# Shaping a nanobody interface against ArsR

The target was the transcription regulator ArsR from Thermotogota, with this sequence: MIIIKENIKEHDYYVDIAEFFSAFADPTRLKILHVLLDGEKCVQKISTLLELNQSTCSHQLKLLKQYKLVKARREGKFIRYSLDDEHIEKIIKIGDEHVKGDD

The starting binder was a nanobody (VHH): QVQLQESGGGLVQAGGSLRLSCAASGFTVEYYYMGWYRQAPGKEREFVAAIYPGGRTYYADSVKGRFTISRDNAKNTVYLQMNSLKPEDTAVYYCAAREILDESYSYYWGQGTQVTVSS

Structure prediction before any mutation:
């Protein structure tokens, strides 16, 4: 039985939250997330839209999945990626609004 | 089966350096939270350093600038480079692993390695 102390859980939670927000801090990952705003896509389609080689795109999608920014669904022989939930979509859109500024 | 094995501990004089290693099996360190924790006698286990799948690192304030966490994905191993060691760093150092963003916070722990810093 591995039992951690409460102070470790509390500290690790804030590190996890910091890391979660940091997962958005990459131009390639942000481009992938934006492509997924209008629906799920396979690796090949995402790669084509962003002019990425498939190995680079696949690696980024694996990282995004580990951070729970995207999810994967098997469709026959293919794996389709989508934003993990509506919270991810909201975060992306709020970030875009903030960067563009509001008058 | 998940296993973590630490090595590299020992006795060192204040101001010295040690490098701890944590060899992992049963999972890929690149895709896990990997951390170092330490526990001095009579004290609670405390966070020291962590590395996340994207490569970003985090440190306790008490070790910032002196300790560096790193990993070698080819060897499935995580390291803690400890420089400018102080008697206060004396503790058993534990390697820990968990899935990131997991609500259960289910850690796998190594057996620990003793670090003793003499004044």
């Amino acid at each position: 039985m591995i039992i951690i102390k409460e102070n470790i859980k509390e500290h690790d939670y804030y590190v996890d939250i910091a890391e979660f927000f940091s997962a958005f801090a990459d131009p390639t990952r942000l481009k992938i997330l934006h492509v997924l705003l209008d629906g799920e896509k396979c690796v090949q389609k995402i790669s084509t839209l962003l002019e990425l080689n498939q190995s680079t795109c696949s690696h980024q999608l694996k990282l995004l999945k580990q951070y729970k920014l995207v999810k994967a669904r098997r469709e026959g022989k293919f794996i389709r990626y989508s934003l993990d939930d509506e919270h991810i979509e909201k975060i992306i859109k709020i970030g875009d609004e903030h960067v563009k500024g509001d008058d | 089966q998940v296993q973590l094995q630490e090595s590299g501990g020992g006795l060192v004089q204040a101001g010295g350096s040690l490098r701890l290693s944590c060899a992992a099996s049963g999972f890929t360190v690149e895709y896990y939270y990997m951390g170092w924790y330490r526990q001095a006698p009579g004290k609670e286990r405390e966070f020291v350093a962590a590395i996340y799948p994207g490569g970003r690192t985090y440190y306790a304030d008490s070790v910032k600038g002196r300790f560096t966490i790193s990993r070698d994905n080819a060897k499935n191993t995580v390291y803690l480079q400890m420089n400018s060691l102080k008697p206060e760093d004396t503790a058993v150092y534990y390697c820990a692993a968990r899935e990131i963003l997991d609500e259960s916070y289910s850690y796998y722990w190594g057996q620990g390695t003793q670090v003793t810093v003499s004044s």

The site combined an acidic helical face, carrying target D12, D16 and E19, with a patch around target Q66 and Y67 and the target's N-terminal segment. The binder's CDR2 and CDR3 loops made most of the starting contacts. Residues are numbered sequentially along each chain, without an antibody numbering scheme.

Every structure and binding effect described here was computed rather than measured. Each round introduced one or two mutations into the current lead, meaning the best binder so far, and compared the variant with it.

## The acidic helix and the CDR2 tip

Round 1 combined R56Y and Y107F. Binder R56 had rested against target E19 and hydrogen-bonded to S22, while binder Y107 had hydrogen-bonded to target D12. The variant scored below the starting design, which remained the current lead. No reliable pose emerged, so the contacts could not explain the loss or assign it to either mutation.

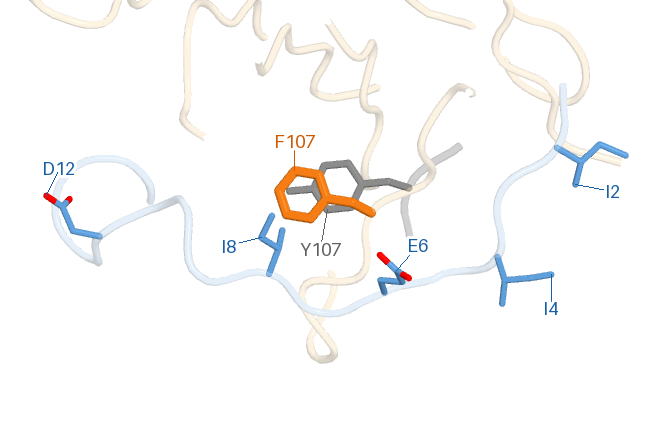
Binder Y107F is shown near target I4, E6, I8 and D12, with the old side chain in gray, the new one in orange and target residues in blue. These views use one predicted model apiece and draw its polar contacts as dashes; only those that persist from model to model count as bonds in the text.

Round 2 introduced G54L in CDR2, where glycine had offered only a backbone hydrogen bond to target Y67. Predicted binding was much stronger, and the variant became the current lead. Leucine kept that bond and settled against target S22, A23 and Y67, probably filling space that glycine had left empty. The pose shifted, and some contacts disappeared, including the hydrogen bond from binder Y37 to target D12.

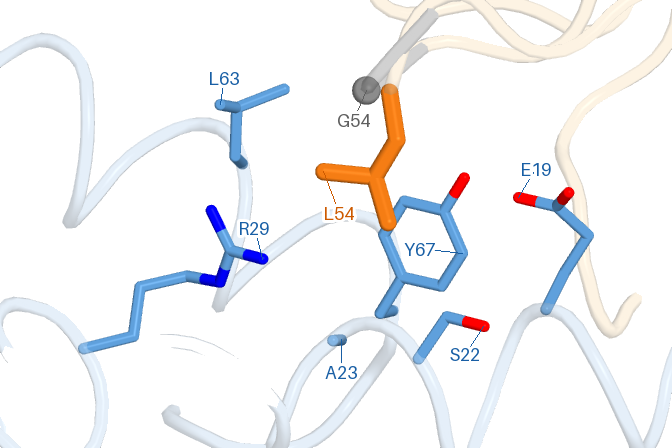
Binder G54L is shown with target S22, A23, L63 and Y67.

Round 3 paired L54I with R56D. Binder L54 had lain against target S22, A23 and Y67, and binder R56 had by then formed a salt bridge with target E19. Predicted binding was essentially unchanged, and the current lead stayed. Isoleucine kept the backbone bond but no longer reached target A23, while aspartate put a negative charge beside target E19. Both looked unfavorable, so the contacts did not explain the tie.

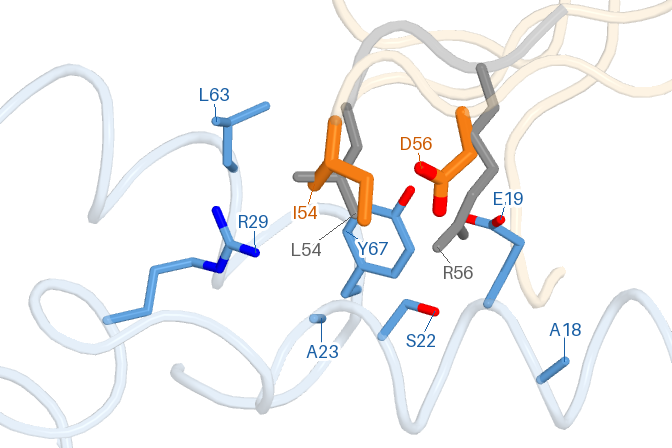
Binder L54I and R56D are shown with target E19, S22, A23 and Y67.

## CDR2 along target V15, D16 and E19

Round 4 tested Y52R. The tyrosine had covered target V15 and E19 and hydrogen-bonded to D16. The variant was a poorer predicted binder and was set aside. Arginine formed salt bridges with target E10 and D16, but binder L54 lost its backbone bond, and binder L101 lost contact with target D16 and F20. Charge pairing apparently did not compensate for the disturbed fit.

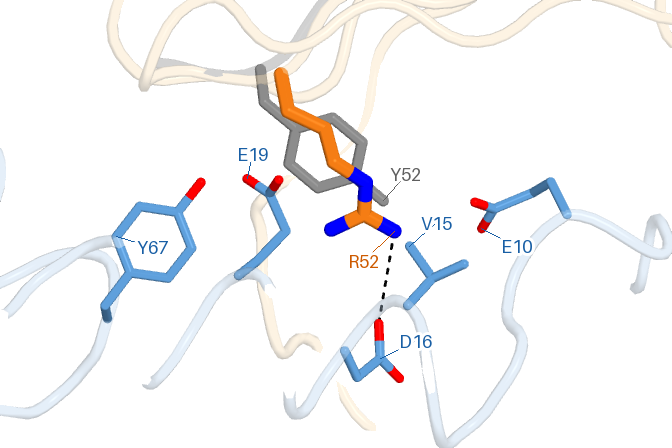
Binder Y52R is shown with target E10, V15, D16 and E19.

Round 5 made Y52K, replacing the same ring over target V15, D16 and E19. This variant scored far below the current lead and was dropped. Its pose was too uncertain to interpret, although a flexible lysine would plausibly be a poor substitute for a flat aromatic surface.

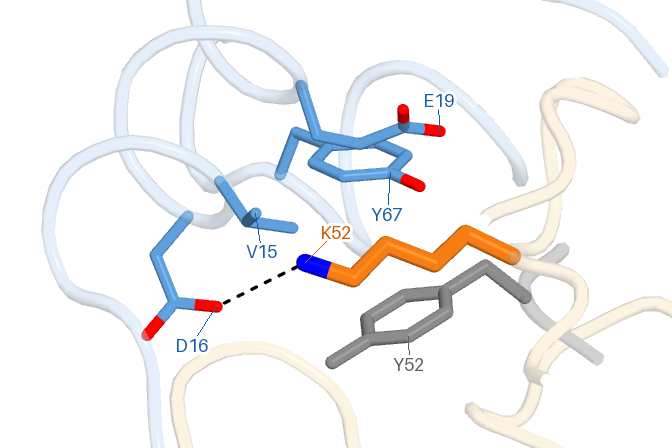
Binder Y52K is shown with target V15, D16, E19 and Y67.

In round 6, Y58T replaced a tyrosine that had touched target V15 and hydrogen-bonded to E19. The variant scored about level with the current lead and was not kept. Threonine only grazed target V15, and binder Y52 lost its bond to target D16. New contacts elsewhere, including binder L54 against target L63, may have offset these losses.

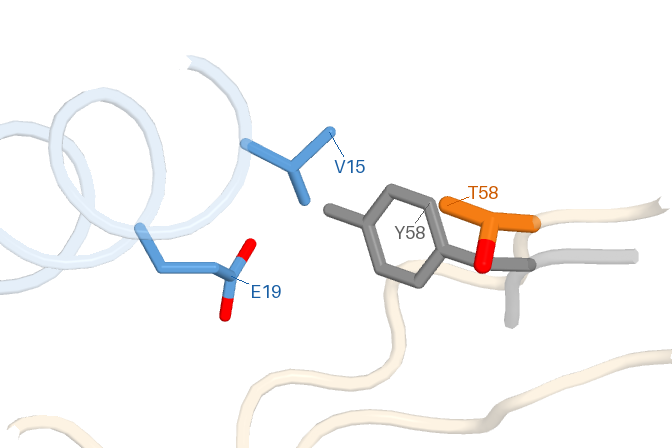
Binder Y58T is shown with target V15 and E19.

Round 7 introduced R56N, removing the arginine's salt bridge to target E19 and its hydrogen bond to S22. The result was a predicted gain, and the variant became the current lead. Asparagine lay against target E19 and hydrogen-bonded to it. A compact polar side chain may have engaged the glutamate with less loss of conformational freedom than a long arginine.

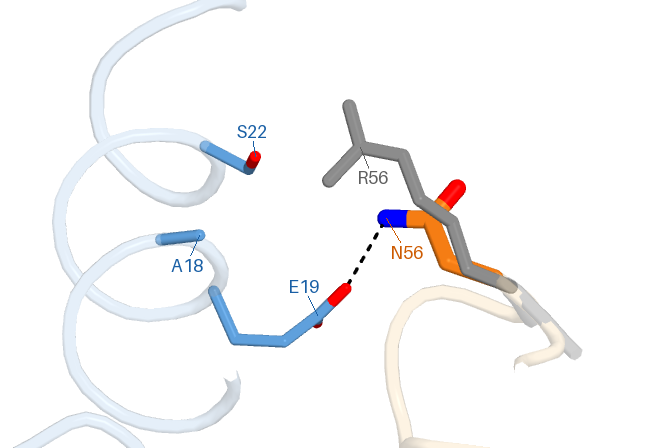
Binder R56N is shown with target A18, E19 and S22.

## The CDR1 and CDR3 contacts

Round 8 combined Y31H and Y105H. In the current lead, binder Y31 in CDR1 had hydrogen-bonded to target H59 and spread across K62, L63 and Q66. Binder Y105 in CDR3 had touched target K9 and D12 and hydrogen-bonded to D16. Predicted binding was weaker, and neither mutation was retained. Binder H31 reached only target Q66, and binder H105 scarcely met target D16. The smaller rings probably covered too little surface, though their separate effects were unresolved.

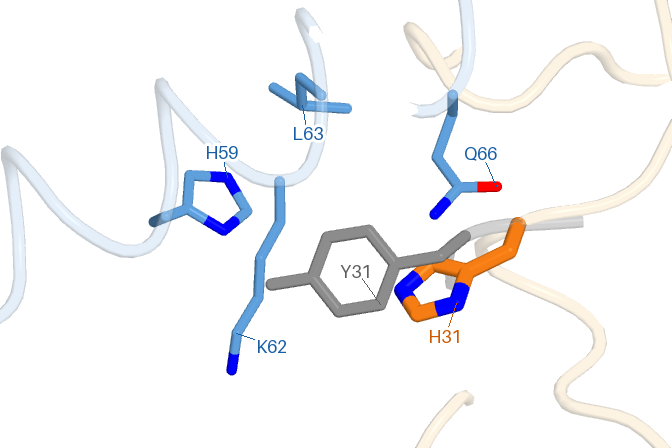
Binder Y31H is shown with target H59, K62, L63 and Q66.

Round 9 brought together Y33R and Y107N. Binder Y33 had only brushed target D12, whereas binder Y107 had hydrogen-bonded to it. The variant was predicted to bind better, and both mutations joined the current lead. Binder R33 formed a salt bridge with target D12, and the backbone of binder N107 hydrogen-bonded to that of target E6. Target D16 also exchanged a hydrogen bond with binder Y105 for one involving binder L101. Either mutation, or both, could have supplied the gain.

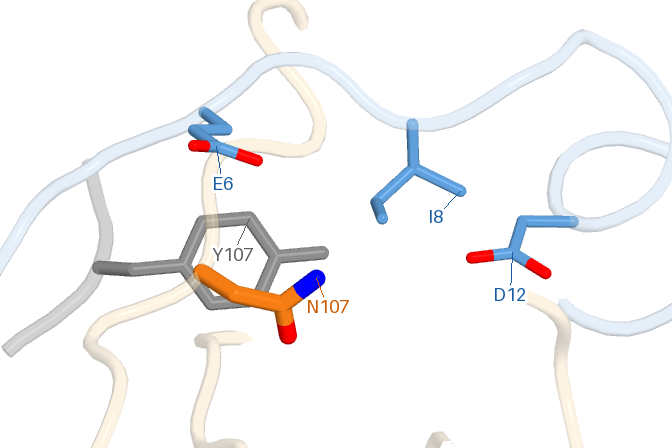
Binder Y107N is shown with target E6, I8 and D12.

Round 10 tested Y31R alone, replacing the ring that had spanned target H59, K62, L63 and Q66. A large predicted loss followed, and the current lead stood. Only a backbone hydrogen bond to target Q66 remained at this position. The pose shifted, and binder L101 lost its hold on target D16. Arginine probably could not reproduce the ring's broad packing, and its charge may have been unwelcome near target K62.

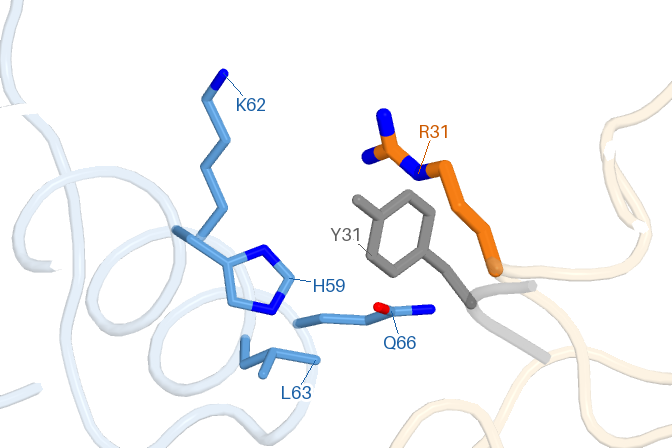
Binder Y31R is shown with target H59, K62, L63 and Q66.

In round 11, S106K replaced a CDR3 serine that had rested on target K5. Predicted binding hardly changed, and the mutation was not carried forward. Lysine found no persistent partner, while binder S104 gained a backbone hydrogen bond to target N7. The serine's contact seemed either minor or readily compensated.

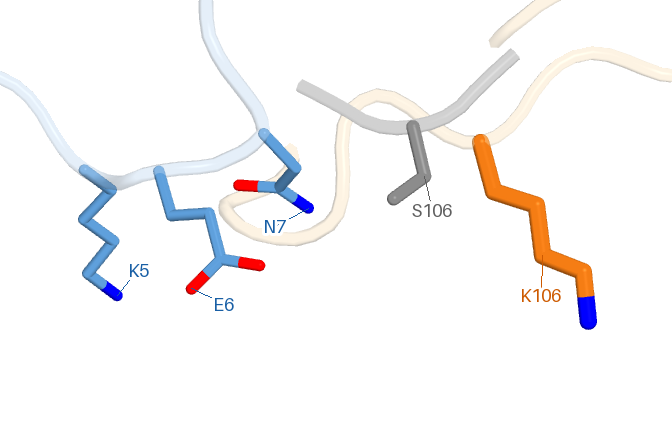
Binder S106K is shown with target K5, E6 and N7.

Round 12 paired Y31N with L101R. Binder Y31 had covered the target patch from H59 to Q66, and binder L101 had nestled among target D16, F20, Y67 and K68. The variant was a much poorer predicted binder and was discarded. Asparagine hardly reached target Q66, while arginine lay against target Q66 and K68, without contact to F20 or Y67. Lost nonpolar packing at both positions was a likely cause, but the share of each was unknown.

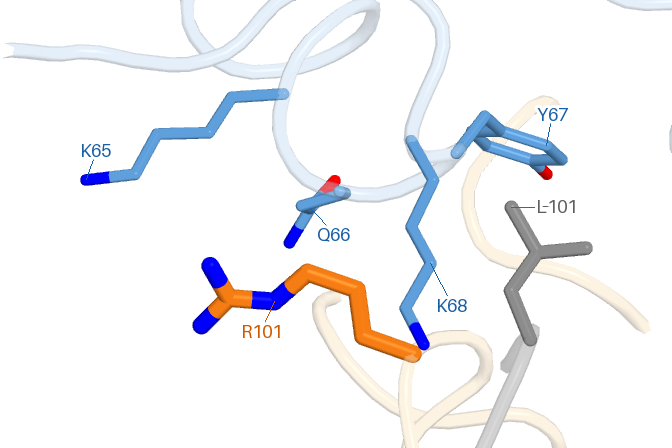
Binder L101R is shown with target K65, Q66, Y67 and K68, with the old binder laid onto the new pose.

## CDR1 and CDR2 across the helices

Round 13 combined Y31D and Y52R. Binder Y31 had lain along target H59, K62, L63 and Q66, and binder Y52 along target V15, D16 and E19. Predicted binding was far weaker, leaving the current lead in place. Aspartate formed a salt bridge with target K62, and arginine did so with target D16 and E19, but binder L101 lost contact with target F20. As in round 4, complementary charges seemed unable to replace aromatic packing.

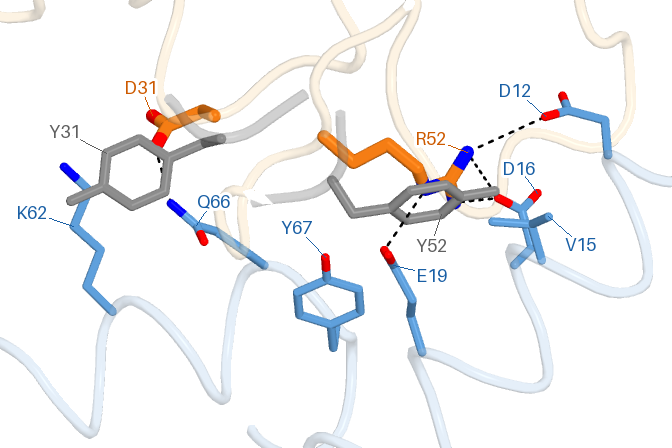
Binder Y52R and Y31D are shown with target D16, E19, K62 and Q66.

Round 14 introduced P53L and S106R. The proline had touched target Y67, and the serine target K5. The pair scored below the current lead and was dropped. Leucine reached target L63, Q66 and Y67, while arginine made no lasting contact. The pose shifted, costing binder L54 its contact with target A23 and its backbone bond to Y67. Because position 106 had tolerated lysine, altered CDR2 geometry was the likelier cause, although P53L was not tested alone.

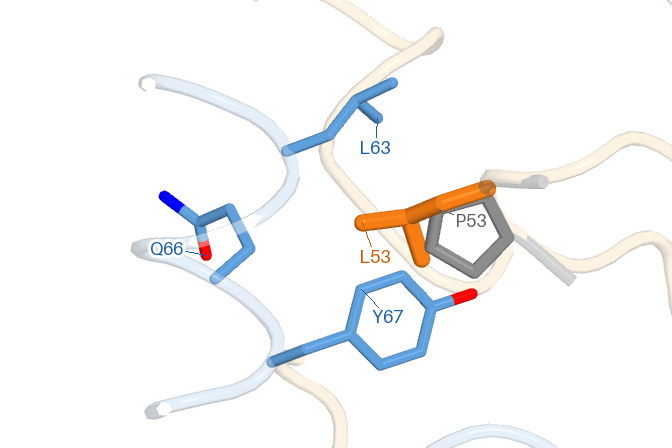
Binder P53L is shown with target L63, Q66 and Y67.

Round 15 made Y52N, removing the tyrosine that had covered target V15, D16 and E19 and hydrogen-bonded to D16. The variant was predicted to bind far worse and was not kept. Asparagine engaged only target E19, which binder N56 no longer touched, and binder L54 lost its backbone bond. The ring had probably helped to seat the surrounding loop.

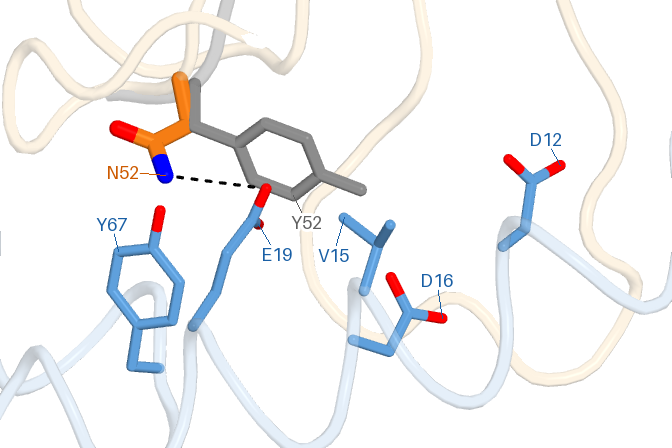
Binder Y52N is shown with target V15, D16, E19 and Y67.

In round 16, R33S removed the arginine that had paired with target D12. This brought a predicted loss, so arginine stayed. Serine had no stable contact with the target. The comparison suggested that the salt bridge contributed, though it left the separate value of Y107N unsettled.

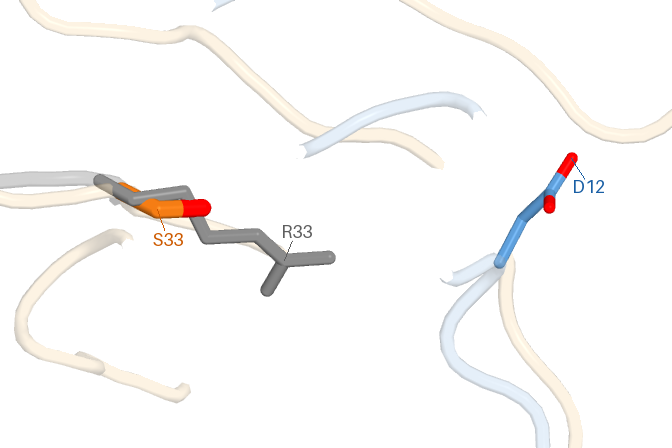
Binder R33S is shown with target D12.

## The assembled interface

The best design came from round 9 and carried Y33R, G54L, R56N and Y107N. It was predicted to bind far better than the starting nanobody, with a confidently modelled interface.

Its sequence was: QVQLQESGGGLVQAGGSLRLSCAASGFTVEYYRMGWYRQAPGKEREFVAAIYPLGNTYYADSVKGRFTISRDNAKNTVYLQMNSLKPEDTAVYYCAAREILDESYSNYWGQGTQVTVSS

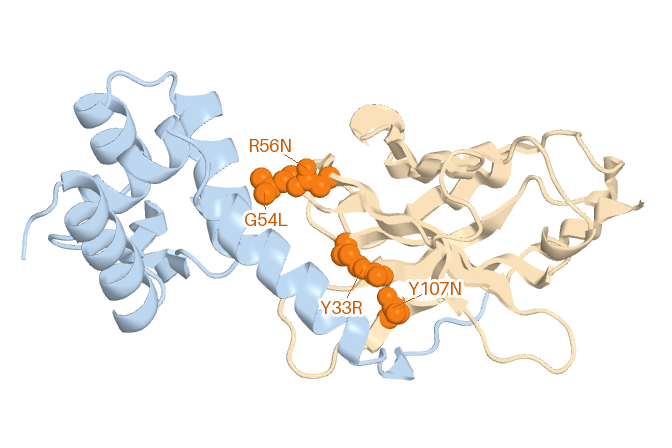
The whole final complex is shown with the target in pale blue, the binder in pale orange and the side chains that differ from the start as orange spheres.

The predictions favored aromatic and nonpolar packing, supported by well-placed polar groups. Tyrosine was preferred at binder position 31, against target H59 through Q66, and at position 52, over target V15, D16 and E19. Leucine at binder position 54, against target S22, A23 and Y67, gave the largest predicted gain. Binder P53 and L101 also appeared worth preserving, although both were changed only alongside other mutations.

Along the acidic helix, the predictions favored arginine at binder position 33 for target D12 and a compact, neutral asparagine at binder position 56 for target E19. Binder N107 made a backbone contact with the target's N-terminal strand, while binder positions 58 and 106 each tolerated a substitution. The changes to avoid were those that traded binder Y31 or Y52 for smaller or charged side chains, even where the replacement offered a new salt bridge.